# A minibinder against the CRISPR-associated endoribonuclease Cas2

Target, Cas2: MMSGLNVYIVSYDISDQKRLYAVHKTMKGYGDPLHYSVFRCHLSSKGKVELVAALTNIIKHDDDRVMIIHLGPLRGEADRRIEYLGVHPKVNNQSAIIL

Starting binder, 94 residues: MKRKYDISVSIRMIPLPKGLTLVVANVTLKDKKTGEVETFEFEFLGGPLSEKKARWFLKNIKAFLIKVLGFTEEDLKELAKEFRRARREVLAAQ

Predicted structure:
């Protein structure tokens, strides 16, 4: 487990296909997809601020929404909480679970 | 359907470029049966926190609240009440 990292679930609702693609591409640089519009991210506080800034450059305030849930430190309860949601990170031999 | 939790909500808003706002909601839960206390941080990036957007927020965290935290219907009603109060407070302080 890496020190100083927190676990976030990021989900988004983007109404335009070009912006949706750009958001998805951005999110792949910050975390692992749980399904198309939902990501697990392991980020420092600085990394989370950088993600928000990157998304701000893409989304439109009237049309688009991003939800970020802070699940706690990487070494804590976070992975178990992801399991409760029925959403699993894509890893070798794991099933995909949808919200 | 008894409430599982005592619930409190605080909200702060961070204005961002392009008319965006980062809304940060801290939801503190006290489990009425065990006494355990935990605070969850939910953040929304989008437009200003209108009543419509507040309803969207509550709708979109519902799965987490039910599946992970075991919210009852009465917990959901209480959370909505606390969220509306916290929203009024943060808007009045603007």

The site on Cas2 consisted of an exposed strand and the helices and loops on either side of it. The binder's third strand paired with that strand, with backbone hydrogen bonds from binder Glu41, Glu43 and Leu45 to target His70, Ile68 and Val66. On one side, binder Leu20 and Leu45 met a patch formed by target Val52, Thr56, Ile59 and His61. On the other, the binder's helix lay against target Arg65, Met67, Ile69, Tyr84 and Leu85. Salt bridges joined binder Glu43 to target Lys48 and binder Glu38 to target Arg81.

Every structure here, and every gain, loss or lack of change, was estimated by computation rather than measured. Each design was made from the best binder so far, called the template, and compared with it. All mutations were in the binder.

## The paired strand and the helix beside it

The first design changed Phe40 to Trp, and the mutation was predicted to be tolerated, with no real gain or loss. This residue of the third strand lay against target Arg81, as either phenylalanine or tryptophan. Both rings offer a flat face to an arginine side chain, which may be why the larger one added nothing. Elsewhere, binder Lys67 lost contact with target Leu85. The starting binder remained the template.

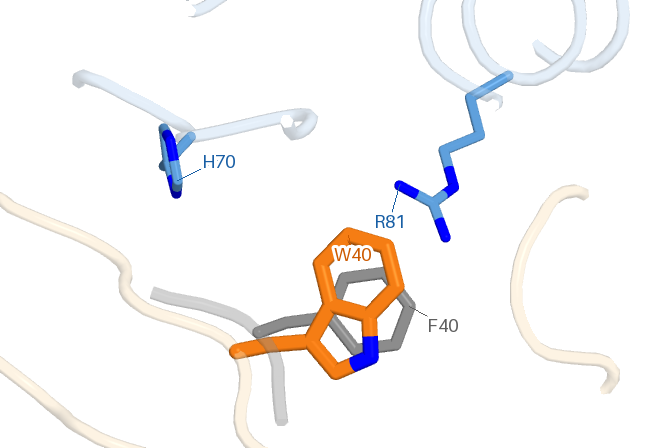
Phe40 to Trp near target His70 and Arg81, with the old side chain in gray, the new one in orange and the target's residues in blue. Throughout, dashed lines are the polar contacts of just the one model drawn; the discussion ignores those that don't recur across predictions.

Changing Leu45 to Glu, farther along the same strand, gave a far poorer predicted binder. Leucine had rested against target Val52 and Ile59. Glutamate kept the backbone bond to target Val66 and touched that residue and Ile59, but lost Val52. A carboxylate gives up favorable interactions with water when it enters a hydrocarbon patch, and that cost probably contributed. The neighboring binder loops also loosened: Gly47 lost its backbone bond to target His61, and Lys18 its bond to target Asn57. Leucine was kept.

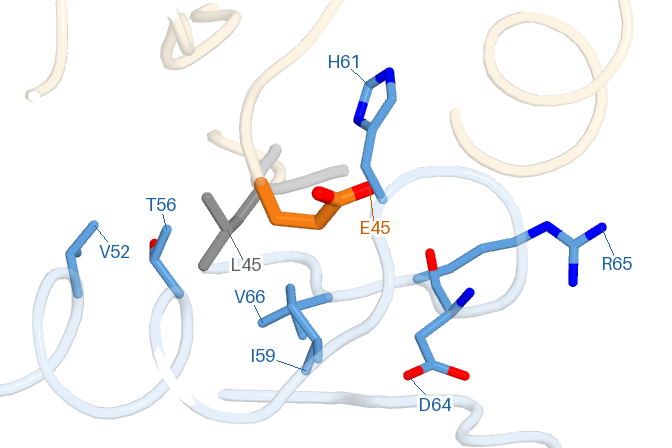
Leu45 to Glu among target Val52, Thr56, Ile59, His61 and Val66.

In the binder's helix, Ile61 to Gln was strongly disfavored by the calculation. Isoleucine had sat against target Met67. Glutamine touched both Met67 and Ile69, while binder Phe64 lost its own contact with Ile69. The likely difficulty was a polar amide among nonpolar side chains that could offer it little hydrogen bonding. New contacts from binder Lys53 to the backbone of target His61 and from binder Trp56 to target Asp13 did not compensate, and the mutation was dropped.

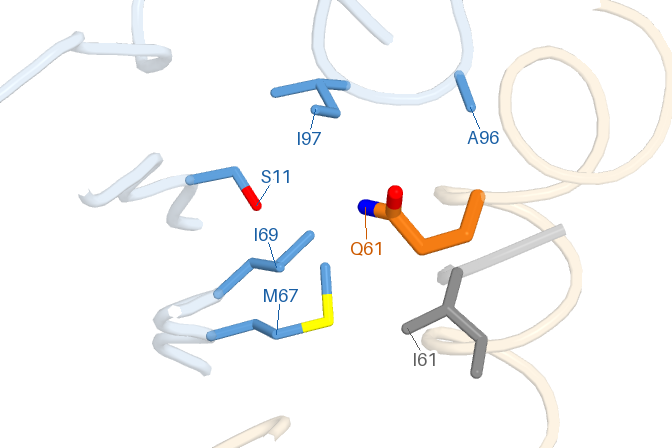
Ile61 to Gln, with target Met67, Ile69 and Ile97 among the residues drawn.

## The binder loop near target His61 and the strand contacts

Gly19 to Lys outperformed the template in silico. With no side chain, this loop glycine had only grazed target His61, whereas lysine lay against it. The hydrocarbon stem of a lysine can cover a ring while its charged tip stays in water, which could account for the gain. Replacing glycine may also have made the loop less flexible. This design became the template.

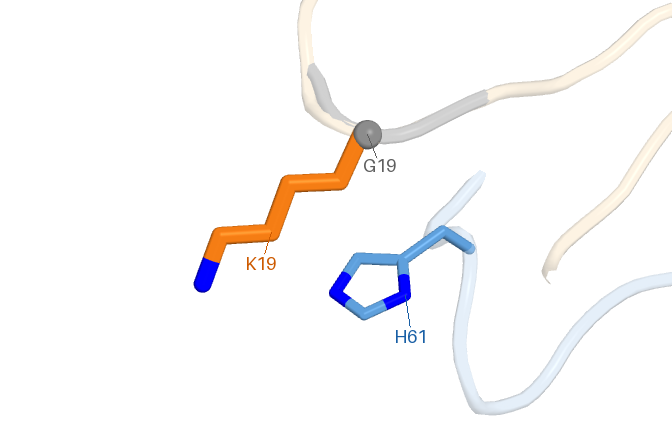
Gly19 to Lys beside target His61.

Phe40 to Trp was tried again, now alongside Lys19, and was about equal to the template by the score. As before, either ring rested on target Arg81. This time the salt bridge from binder Glu38 to that arginine disappeared, at no apparent net cost. Phenylalanine stayed in place.

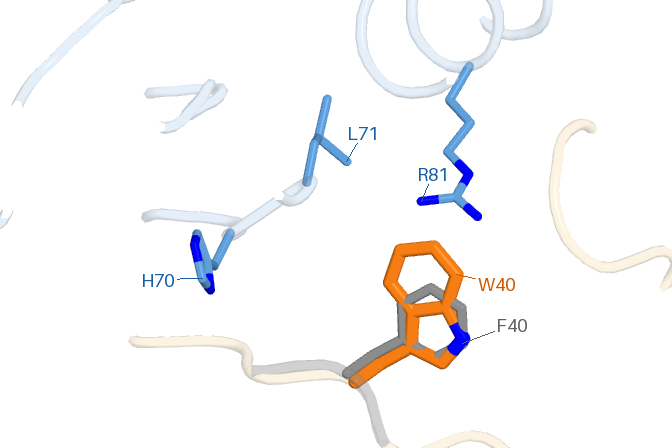
Phe40 to Trp with target His70, Leu71 and Arg81.

Back in the loop, the calculation neither favored nor disfavored Lys18 to Asn. Lysine had made a hydrogen bond to the backbone of target Asn57, and the shorter asparagine made one to the backbone of target Thr56. One polar contact thus replaced a similar one, and the positive charge seemed dispensable. The template was unchanged.

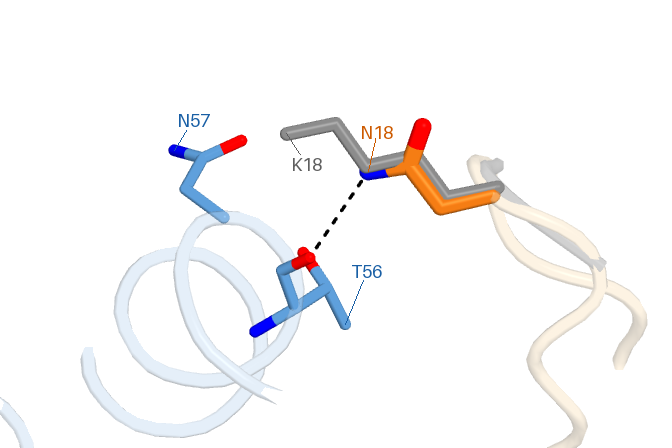
Lys18 to Asn near target Thr56 and Asn57.

Leu45 to Trp was predicted to be severely damaging. In this template, leucine fitted among target Val52, Leu55, Ile59 and Val66. Tryptophan kept those partners and the backbone bond, reached target Ile68 and formed a hydrogen bond to target Thr56, although binder Lys19 came away from target His61. The added contacts did not explain the result. Possibly the rigid indole was too bulky to enter without straining its surroundings, since touching more residues does not guarantee a better fit. Leucine was retained.

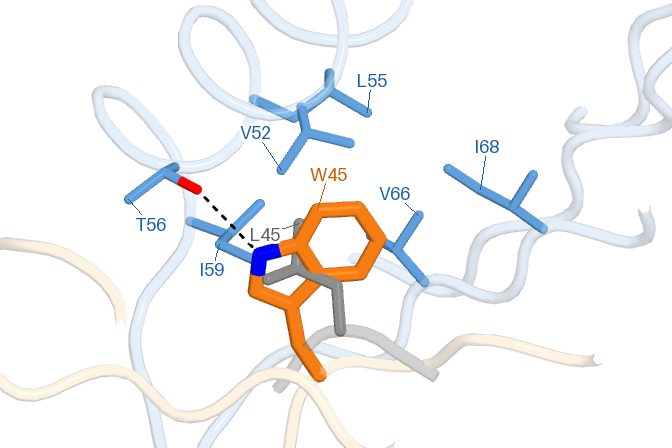
Leu45 to Trp surrounded by target Val52, Leu55, Thr56, Ile59, Val66 and Ile68.

With Phe42 to Tyr, the design was inferior by the score. Both rings lay on target Ile69 from the middle of the binder's third strand, so the contacts alone showed no cause. Tyrosine differs only by a hydroxyl group, which found no hydrogen-bonding partner on the target and may have been poorly accommodated in this nonpolar setting. The mutation was not carried forward.

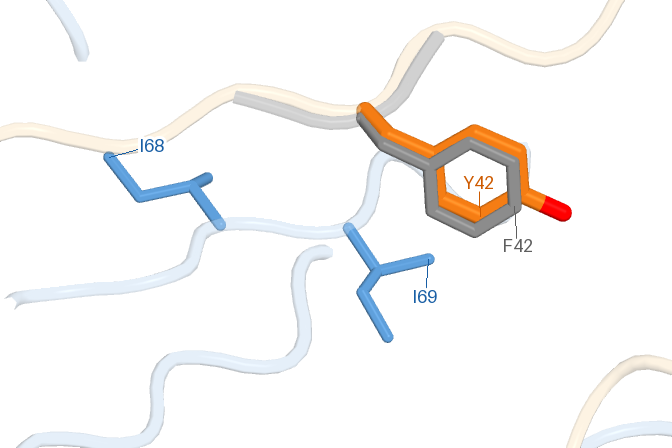
Phe42 to Tyr next to target Ile68 and Ile69.

The design that changed Leu45 to Arg underperformed by a wide margin in silico. Arginine held on to target Val52 and the backbone bond to Val66, but gave up leucine's packing against Leu55, Ile59 and Val66. It also brought a positive charge close to target Lys48. Contacts gained elsewhere, from binder Lys53 to target Arg65 and from binder Asn60 to target Ser11, did not rescue it. Taken with glutamate and tryptophan, this suggested that the pocket required a side chain that was both nonpolar and moderate in size. Leucine again stayed.

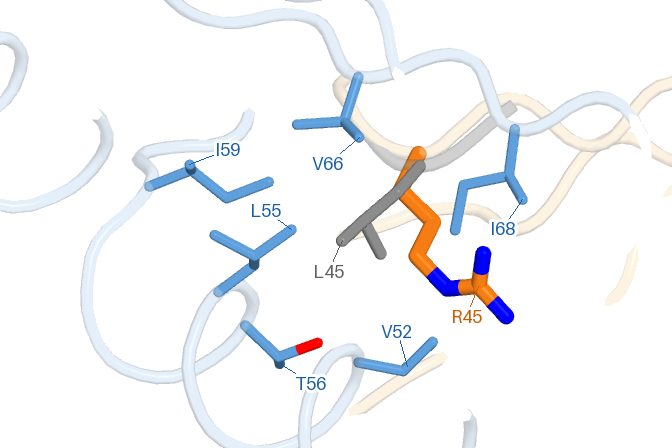
Leu45 to Arg with target Val52, Leu55, Thr56, Ile59, Val66 and Ile68.

## The binder helix and the third strand

Lys62 to Met, in the binder's helix, was predicted to be advantageous. Neither residue made a lasting contact with Cas2, and the only new interaction was between binder Trp56 and target Val66. Methionine suits helices and might have helped this one settle against the rest of the binder, but the contacts left the cause uncertain. The design became the template, carrying Lys19 and Met62.

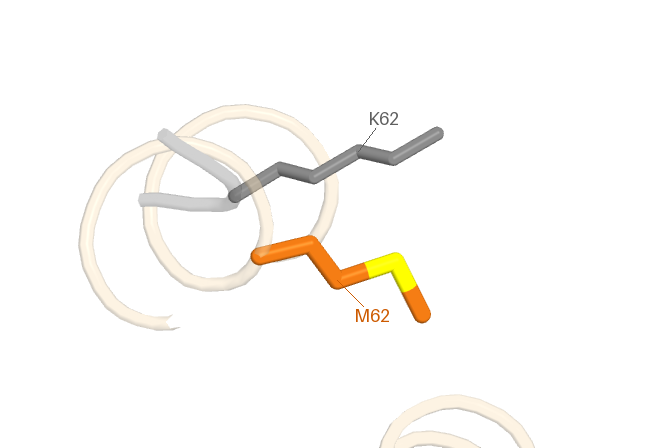
Lys62 to Met, with no target residue near enough to be drawn.

The next design combined Phe40 to Trp, Glu43 to Asp, Phe44 to Met and Lys53 to Asn, and it was superior by the score. On the strand, Trp40 kept the contact with target Arg81. The shorter Asp43 preserved both the salt bridge to target Lys48 and the backbone bond to Ile68, and binder Glu41 now also paired with Lys48. Phe44 had leaned on target Arg65, whereas Met44 only brushed target Val66. In the helix, Lys53 had bonded to the backbone of target His61 and formed a salt bridge with target Asp62. Asn53 instead made a hydrogen bond to target Arg65. Binder Phe57 and Phe64 lost contact with target Met67 and Leu71, respectively.

Additional negative charge at Lys48 and a neutral partner for Arg65 were both plausible benefits. No single mutation could be credited, however, and Trp40 had been neutral on its own in earlier templates. All four were carried into the new template.

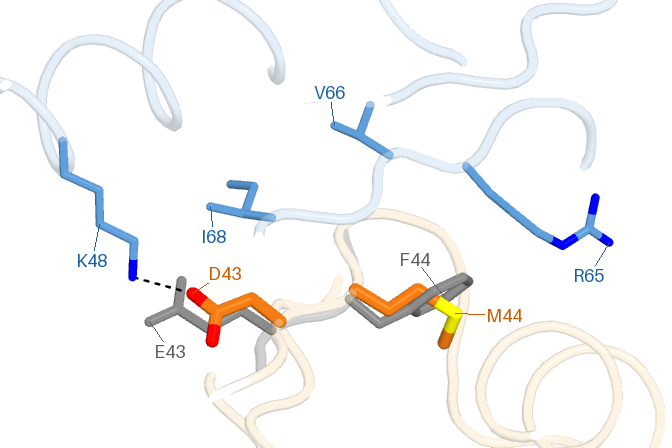
Glu43 to Asp and Phe44 to Met, with target Lys48, Arg65, Val66 and Ile68.

## The edges of the interface

Val68 to Thr, in the binder's helix, made no appreciable difference in silico. Valine had touched target Tyr84 and Leu85, with a hydrogen bond from its backbone to Tyr84. Threonine, similar in shape but polar, kept Leu85 and bonded through its backbone to target His88 instead. Binder Phe64 also gained contact with target Leu99. These exchanges apparently balanced, and valine was kept.

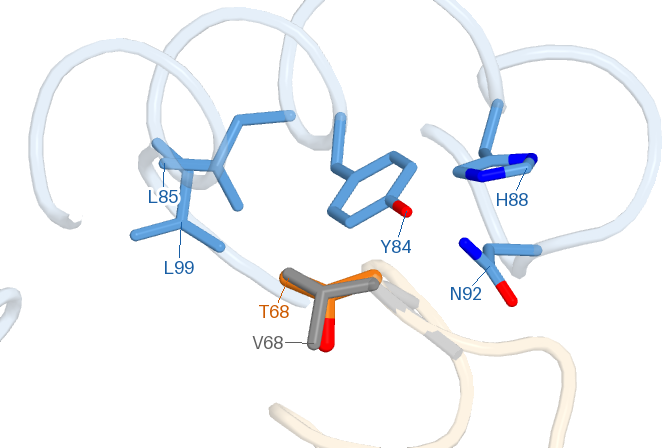
Val68 to Thr near target Tyr84, Leu85 and His88.

The reversal of Lys19 to Gly was predicted to be tolerated, leaving the design level with the template. The contact with target His61 faded to a graze, and binder Lys67 lost target Ile97. Lysine had helped in the starting binder, so its advantage seemed to depend on the surrounding sequence, and covering His61 could not be considered essential. Lys19 remained in the template.

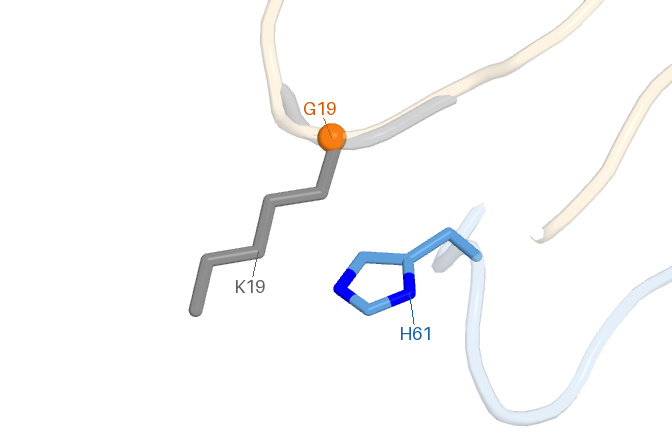
Lys19 to Gly beside target His61.

Shortening Glu41 to Asp on the third strand gave neither a better nor a poorer predicted binder. Aspartate kept the backbone bond to target His70 but lost the side-chain contact with it and the salt bridge to target Lys48. Binder Lys67 again lost target Ile97. Binder Asp43 still paired with Lys48, which may have made another acidic partner unnecessary. Glutamate was retained.

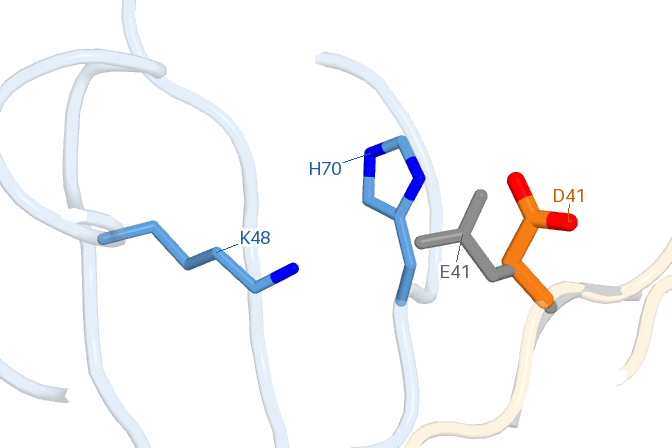
Glu41 to Asp with target Lys48 and His70.

For Lys18 to Tyr, the calculation showed no preference. In this template, the loop lysine only skimmed target Thr56, Asn57 and His61, while tyrosine settled against Thr56. As with asparagine earlier, changing the chemistry had little effect, probably because the position lay at the exposed rim of the site. The template stood.

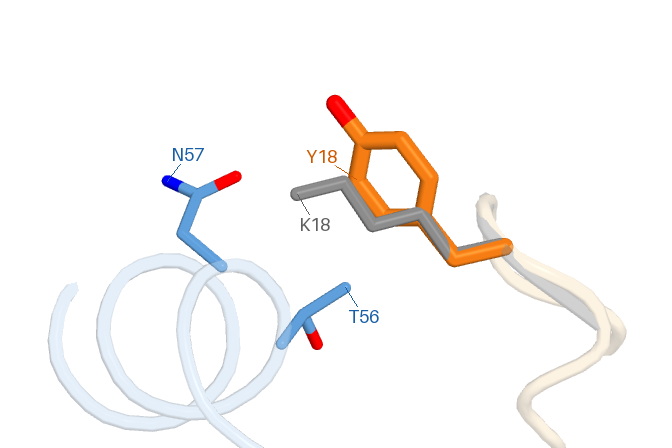
Lys18 to Tyr near target Thr56 and Asn57.

Lys67 to Asn, in the binder's helix, was comparable to the template by the score. Lysine had reached target Ile97, near the end of the Cas2 chain, whereas asparagine had no persistent partner. Elsewhere, binder Leu45 gained side-chain contact with target Val66. The Ile97 contact had also vanished in other neutral designs, so it probably contributed little. The mutation was not adopted.

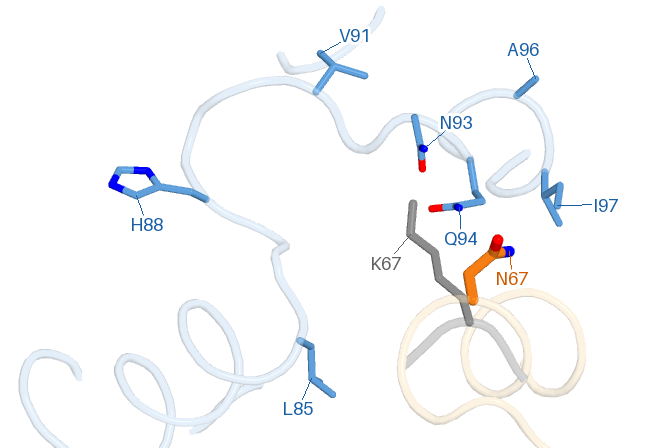
Lys67 to Asn, with target Leu85, His88, Gln94 and Ile97 among the residues drawn.

## What the Cas2 site asks of a binder

The best design overall carried Lys19, Trp40, Asp43, Met44, Asn53 and Met62. It was a far better predicted binder than the starting sequence, and its interface was modelled with confidence.

Final binder: MKRKYDISVSIRMIPLPKKLTLVVANVTLKDKKTGEVETWEFDMLGGPLSEKNARWFLKNIMAFLIKVLGFTEEDLKELAKEFRRARREVLAAQ

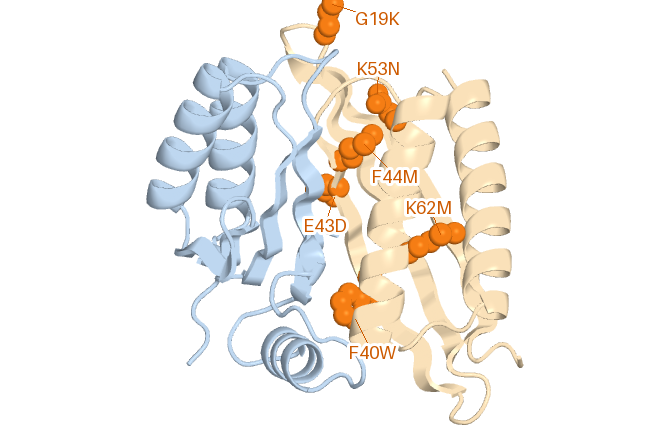
The final complex, with Cas2 in pale blue, the binder in pale orange and the side chains that differ from the start as orange spheres.

The predictions favored a binder strand paired with target Val66, Ile68 and His70, supported by well-fitted nonpolar side chains on both sides. Binder position 45 preferred leucine in the pocket of target Val52, Leu55 and Ile59, position 61 preferred isoleucine near target Met67, and position 42 preferred phenylalanine on target Ile69. The changes to avoid were charge of either sign or great bulk at 45, a polar amide at 61 and an added hydroxyl at 42.

Around this core, the favored design placed an acidic residue at binder position 43 against target Lys48, an aromatic ring at 40 against target Arg81 and asparagine at 53 against target Arg65, though their separate contributions were not established. Methionine at 62 was favored without touching the target, and lysine at 19 helped only in some settings. Binder positions 18, 41, 67 and 68 accepted the substitutions tried, so the predictions allowed more freedom at the edges than in the nonpolar center.